Q: What surface does this nanobody cover on its target, a LysR-family regulatory helix-turn-helix protein from Oxalobacteraceae?

Target: MDTKWVEDFICLADTRSFSRSASARHSSQSAFSRRIQSLETWLGTELVDRSSMPPTLTPAGRHFHGIAINLVKQLNQFRNGLGNE

Starting nanobody: QVQLVESGGGLVQTGGSLRLSCAASGRIDDDYAMGWFRQAPGKEREFVSSINLLLGFTFYANSVKGRFTISRDNAKNTVYLQMNSLKAEDTAVYYCAARDVTIPLDSGGEGYYYWGQGTQVTVSS

This is the structural model for those sequences.
Amino acid sequence: MDTKWVEDFICLADTRSFSRSASARHSSQSAFSRRIQSLETWLGTELVDRSSMPPTLTPAGRHFHGIAINLVKQLNQFRNGLGNE
Amino acid sequence: QVQLVESGGGLVQTGGSLRLSCAASGRIDDDYAMGWFRQAPGKEREFVSSINLLLGFTFYANSVKGRFTISRDNAKNTVYLQMNSLKAEDTAVYYCAARDVTIPLDSGGEGYYYWGQGTQVTVSS
């Protein structure tokens, strides 16, 4: 699991668009989609319902979104603390 | 409760530059995205640019990509929109807005809840 996959998922939840998210992540849409699929495979569940237009989060996706936000916030808090005395 | 105040609008010639500022009341933590929208007379309000304050993602409408740059001041609750190579079609009232990014768009976090009063940008030949 790569923490960049978590950031990719947050970006997708923020835009509801694979193309806009891929652009924001400086990636092709196909590469971006594969990273989302890699996260889903690692978690063992689908996070995104691709059959809807625009794409929506599955119930697991909505639950994981809260976890993903908290993960990033905790990592940022630790990183910010490394420079403090 | 968040209040947003835009500044930096004005009259500028085609090809010129302006920098818009959006100051937020109190401290906006990293749980927000801040964005710029614009509305020309007789048209619907349209998205211009946004920045996700949690992860720093920036987004641009195709019509402004390459000409406009959104940024934040890390020490202040302020977001900037640097507008270069301005064209007549950029004439509009520009609004700053803020959205809670911890609420995904498809689960009730539908859009920007906080809006400023707007600042006029006029681009003339």

A: It covers a mostly helical face, where hydrophobic target residues such as I10, I69 and V72 lie among charged ones such as D14 and K73. All structures and binding effects here are computed, with none measured. Numbering is sequential along each chain, without an antibody scheme.

Q: In the binder, CDR1's D31 forms a salt bridge with target K73, and CDR3's R99 forms one with target D14. What does D31N/R99Y do?

A: It is predicted to bind far worse, with no reliable placement on the target. Losing both charge pairs is the likely cause.

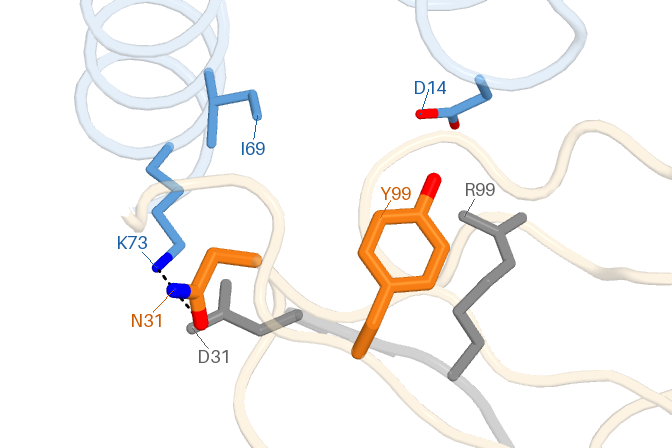
D31N/R99Y near target D14, I69 and K73, with old side chains gray, new ones orange and target residues blue. The close-ups each come from a single predicted structure, whose polar contacts are dashed; the text goes by what most predictions agree on, which may be fewer bonds.

Q: CDR2's F57 rests against target E7, C11 and R25, while CDR3's V101 grazes target D14, H65 and I69. What about F57G/V101G?

A: That design ranks far lower, and its binding geometry is uncertain. Two glycines remove side-chain packing and may loosen the loops.

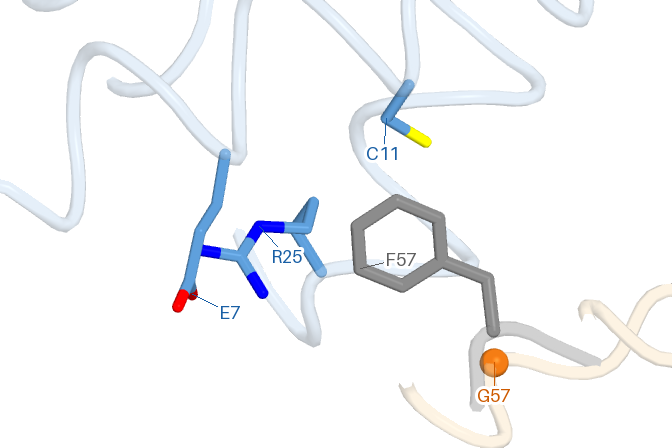
F57G laid onto the earlier design's pose, beside target E7, C11 and R25.

Q: D31Y/L55M/I103V changes the partner of target K73, a CDR2 leucine against target E7, I10 and V72, and a CDR3 residue brushing target H65. How does it fare?

A: It is predicted to bind worse. No dependable complex emerges, so the lost salt bridge is only a suspect.

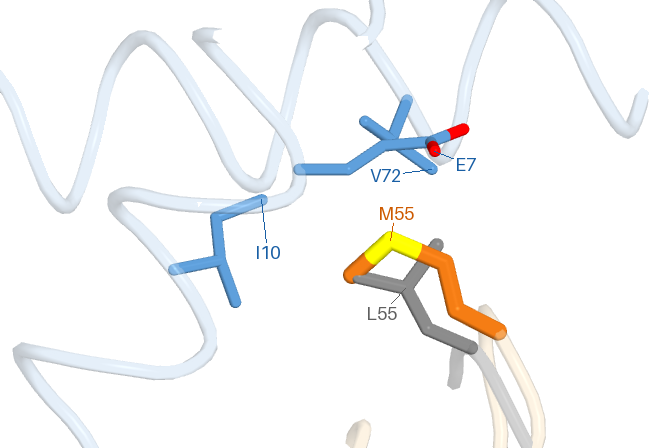
L55M beside target E7, I10 and V72.

Q: And F59L, where the CDR2 ring lies against target C11, T15 and A24?

A: It ranks higher and becomes the parent sequence, on which further mutations are made. The leucine keeps only target T15, while binder F57 shifts from target E7 and R25 to D14 and A24. A smaller neighbour may let that ring settle better.

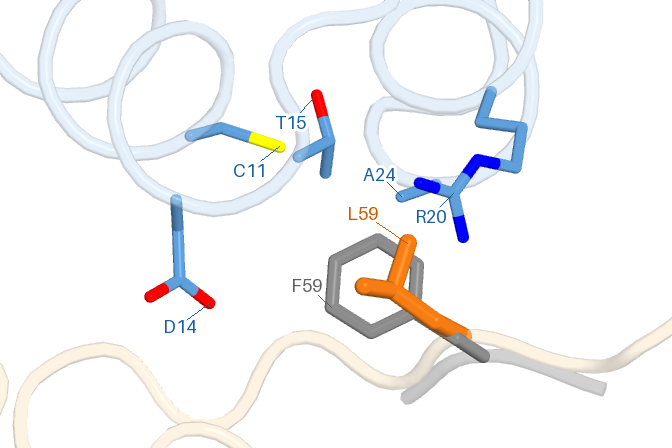
F59L with target C11, T15 and A24.

Q: CDR2's L54 touches target I69, V72 and K73. CDR3's D106 meets target T56, hydrogen-bonds to the target's L57 backbone and pairs with its R62. What about L54Y/D106S?

A: It is predicted to be very harmful, leaving no trustworthy pose. Tyrosine may crowd the helix, and serine cannot replace the charge.

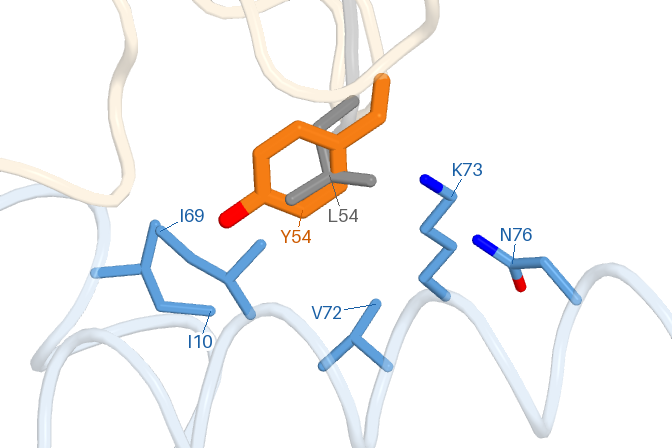
L54Y among target I69, V72 and K73.

Q: F57I/D106P changes that same aspartate, plus the ring now against target C11, D14 and A24. What happens?

A: The design ranks far lower. Isoleucine retains only target C11, and proline loses the aspartate's contacts, salt bridge included. New backbone hydrogen bonds from binder P106 and G109 to target R16 apparently cannot compensate.

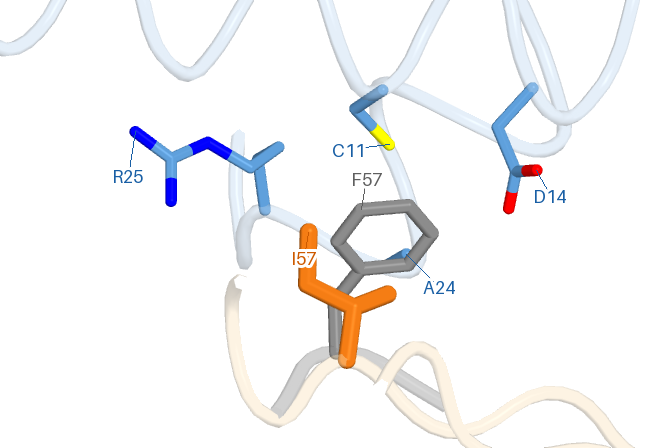
F57I near target C11, D14 and A24.

Q: What about D31E/N52K, at the partner of target K73 and a CDR2 asparagine now just reaching target D14?

A: Predicted binding is far worse, with no settled placement. Lysine could in principle pair with target D14, but either longer side chain may fit poorly.

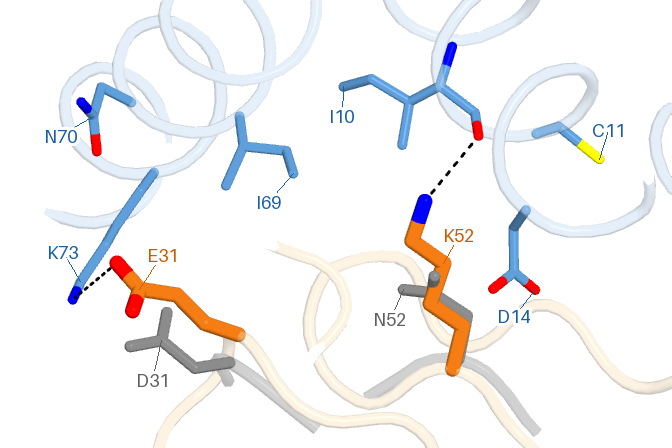
D31E/N52K with target D14, I69 and K73.

Q: How does L54V alone do, given the leucine's contacts with target I69, V72 and K73?

A: It ranks lower. Valine keeps target I69 and V72 but loses K73, probably for lack of reach, although binder P104 gains contact with target L57.

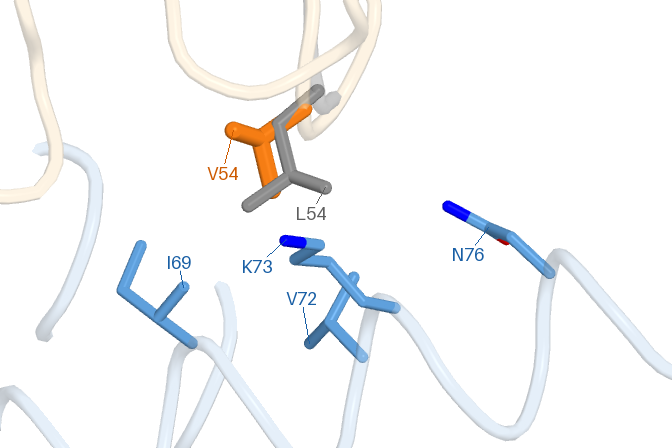
L54V beside target I69, V72 and K73.

Q: Its neighbour L55 sits against target E7, I10 and V72. What does L55T do?

A: The mutation is predicted to be very harmful. Threonine only skims target I10, suggesting that this patch needs a larger hydrophobic group. Binder F57 slips back toward target E7 and R25, and binder K65 hydrogen-bonds to target S23.

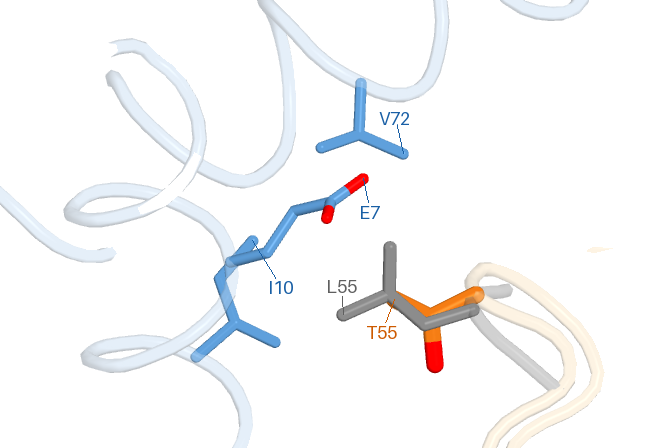
L55T with target E7, I10 and V72.

Q: Binder L59 touches target T15, while CDR3's Y112 has no lasting target contact. What about L59F/Y112D?

A: It ranks far lower. Phenylalanine regains target C11 and A24, while binder F57 trades target D14 and A24 for R25. Undoing the earlier gain probably contributes; the contacts reveal no role for Y112D.

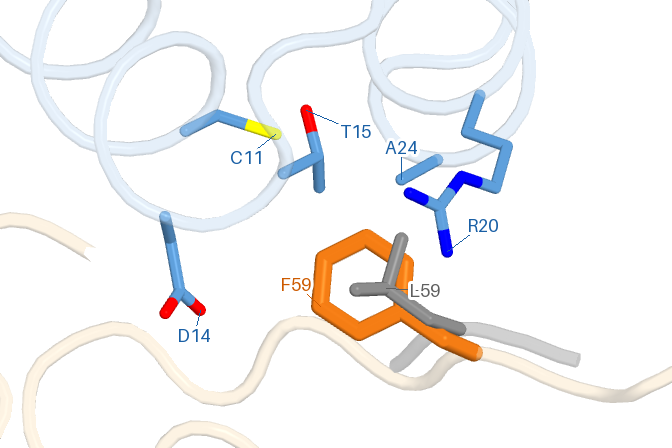
L59F near target C11, T15 and A24.

Q: And F57Y, adding a hydroxyl to the ring against target C11, D14 and A24?

A: It is predicted to be harmless, ranking about level, so the parent sequence stays. Tyrosine keeps those contacts and hydrogen-bonds to target D14, and binder P104 gains target L57 and H65. The new bond may only repay the cost of shedding water.

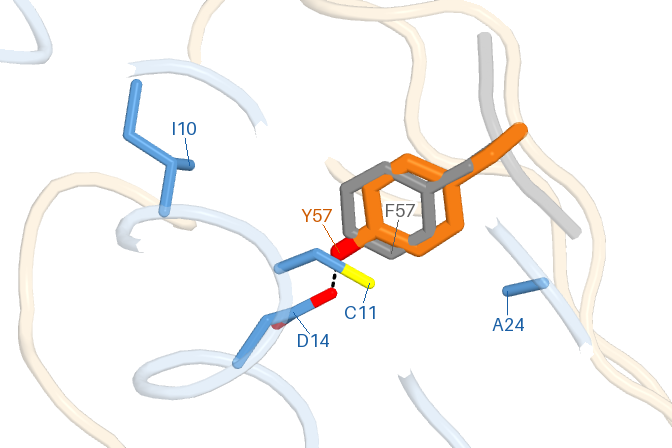
F57Y beside target C11, D14 and A24.

Q: Binder N52 and V101 both lightly touch target D14, and the valine also brushes target H65 and I69. What does N52H/V101I do?

A: It is predicted to bind better, and both mutations join the parent sequence. Histidine lies against target D14 and isoleucine against target I69. Binder P104 gains target L57 and H65, while binder L55 loses target V72. Slightly larger side chains plausibly fill gaps, though their shares cannot be separated.

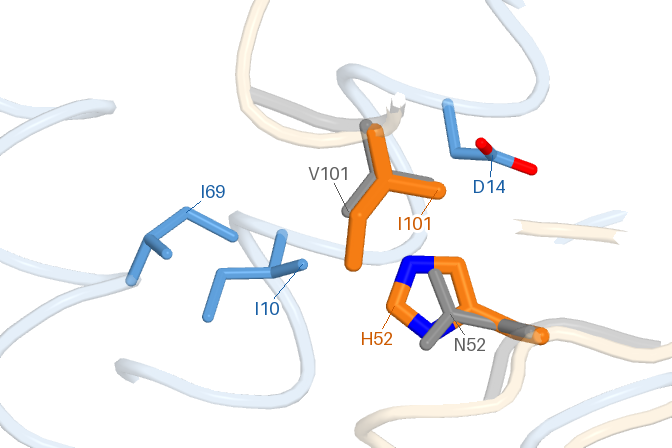
N52H/V101I with target I10, D14 and I69.

Q: What about F57V/L59F/P104L? The ring contacts target C11, D14 and A24, the leucine target T15, and the CDR3 proline target L57 and H65.

A: This design ranks higher and becomes the parent sequence. Binder V57 touches target A24, F59 touches target T15 and A24, and L104 adds target R62 to the proline's contacts. Binder L55 gains target C11, T102 gains target I69, and D106 replaces L105 against target R16. Valine may make room for the returning ring while leucine extends CDR3 packing, but no mutation is isolated.

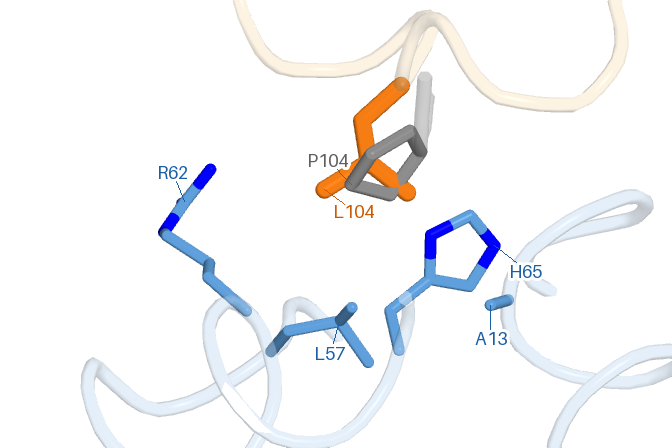
P104L among target A13, L57, R62 and H65.

Q: D31E/F59L/L104M alters the residues on target K73, on T15 and A24, and on L57, R62 and H65, respectively. How does it rank?

A: Far lower. Glutamate and methionine preserve their positions' contacts, but L59 makes only glancing ones and binder V57 loses target A24. Binder D106 loses its salt bridge to target R62, as contacts with target R16 rearrange. That lost bridge may matter, as may having no ring at either binder position 57 or 59.

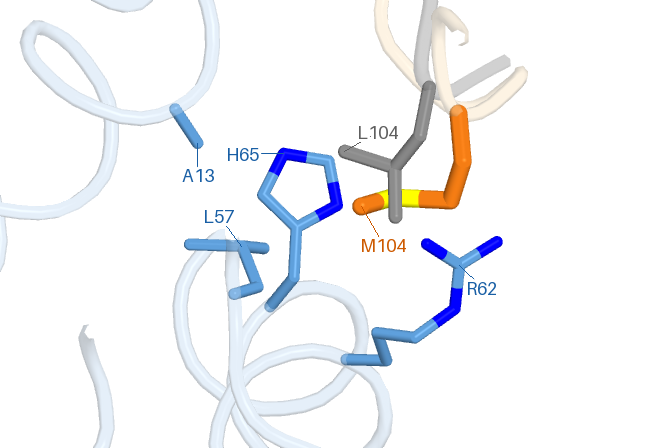
L104M near target L57, R62 and H65.

Q: CDR1's D30 grazes target N76, F59 covers target T15 and A24, and CDR3's L105 skims target D14 and R16. What about D30N/F59W/L105I?

A: It is predicted to bind worse. Asparagine has no stable contact, and tryptophan adds no partners. Binder I105 makes a backbone hydrogen bond to target R16, while binder D106 loses its packing there. These contacts leave the cause unclear.

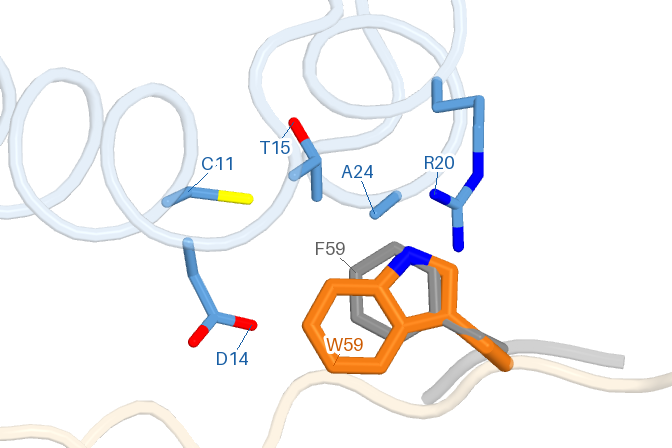
F59W beside target T15, R20 and A24.

Q: And D31Y/L54W/R99H, at the salt bridges to target K73 and D14 and the leucine on target I69, V72 and K73?

A: The combination is predicted to be very harmful, and no convincing complex forms. Lost charge pairing and tryptophan's bulk could both contribute.

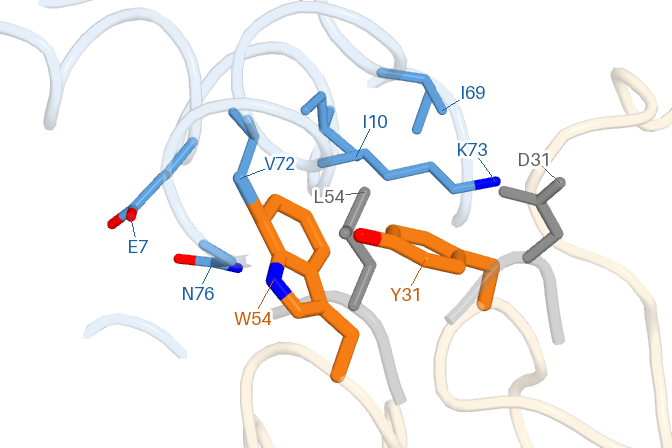
D31Y/L54W with target I69, V72 and K73.

Q: Binder R99 pairs with target D14, and L104 rests on target L57, R62 and H65. What does R99N/L104Y do?

A: It ranks far lower. Asparagine loses steady contact, tyrosine moves to target R16, and binder D106 loses target R16 and R62. Binder H52 and I101 gain interactions with target D14, apparently too little to replace the salt bridges.

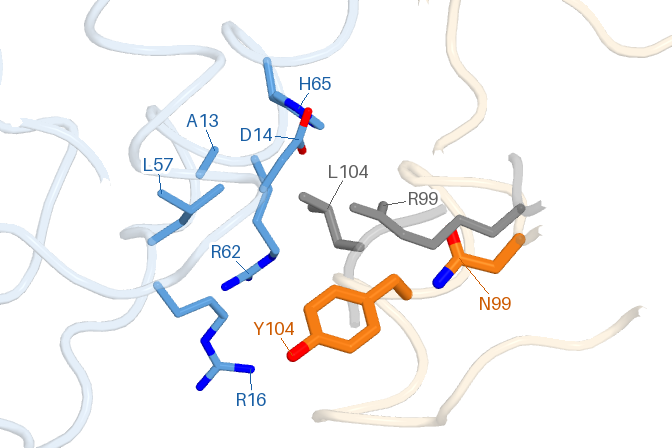
R99N/L104Y near target D14, R16, L57 and R62.

Q: What about L54I, an isomer of the leucine against target I69, V72 and K73?

A: It is predicted to bind far worse. Isoleucine keeps those partners and adds a backbone hydrogen bond to target N76, while binder H52 hydrogen-bonds to target D14. The contacts do not explain the drop. Branching next to the backbone, shared with valine, may fit poorly here.

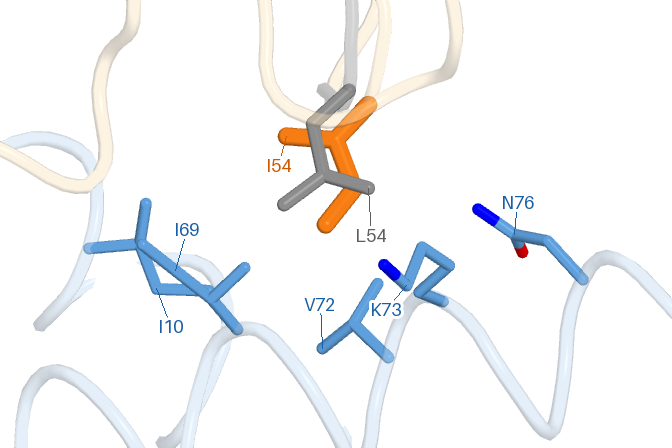
L54I beside target I69, V72, K73 and N76.

Q: Which design ranks highest overall?

A: The one carrying N52H/F57V/V101I/P104L, with position 59 back at phenylalanine. It has a confidently modelled interface and is predicted to bind far better than the start.

Its sequence: QVQLVESGGGLVQTGGSLRLSCAASGRIDDDYAMGWFRQAPGKEREFVSSIHLLLGVTFYANSVKGRFTISRDNAKNTVYLQMNSLKAEDTAVYYCAARDITILLDSGGEGYYYWGQGTQVTVSS

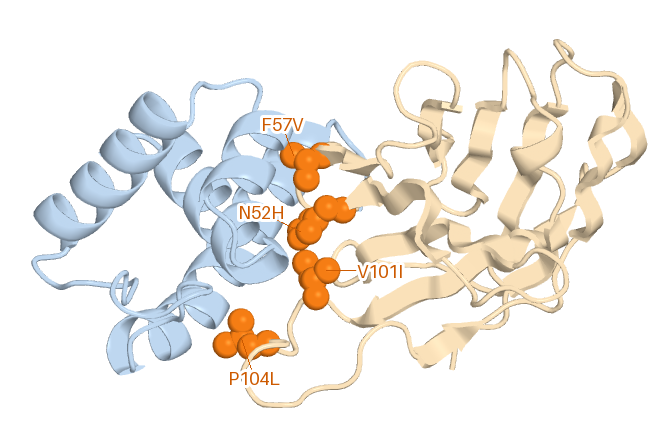
The whole final complex, with the target pale blue, the binder pale orange and side chains that differ from the start as orange spheres.

Q: What does this target want from a binder?

A: The predictions favor hydrophobic packing supported by salt bridges, from binder D31, R99 and D106 to target K73, D14 and R62, respectively. Every design removing one of those charges ranks lower, though always with other mutations present.

The clearest evidence is for the binder's CDR2 leucines: L54 on target I69, V72 and K73, and L55 around target I10. The predictions also favor binder H52 with I101, against target D14 and I69, and the combination of V57 and F59 near target A24 with L104 on target L57, R62 and H65.

They argue against beta-branched residues at binder position 54, a small polar one at 55 and, less directly, large aromatics at 54 or having no ring at either 57 or 59. An extra hydrogen bond alone is no assurance of better predicted binding.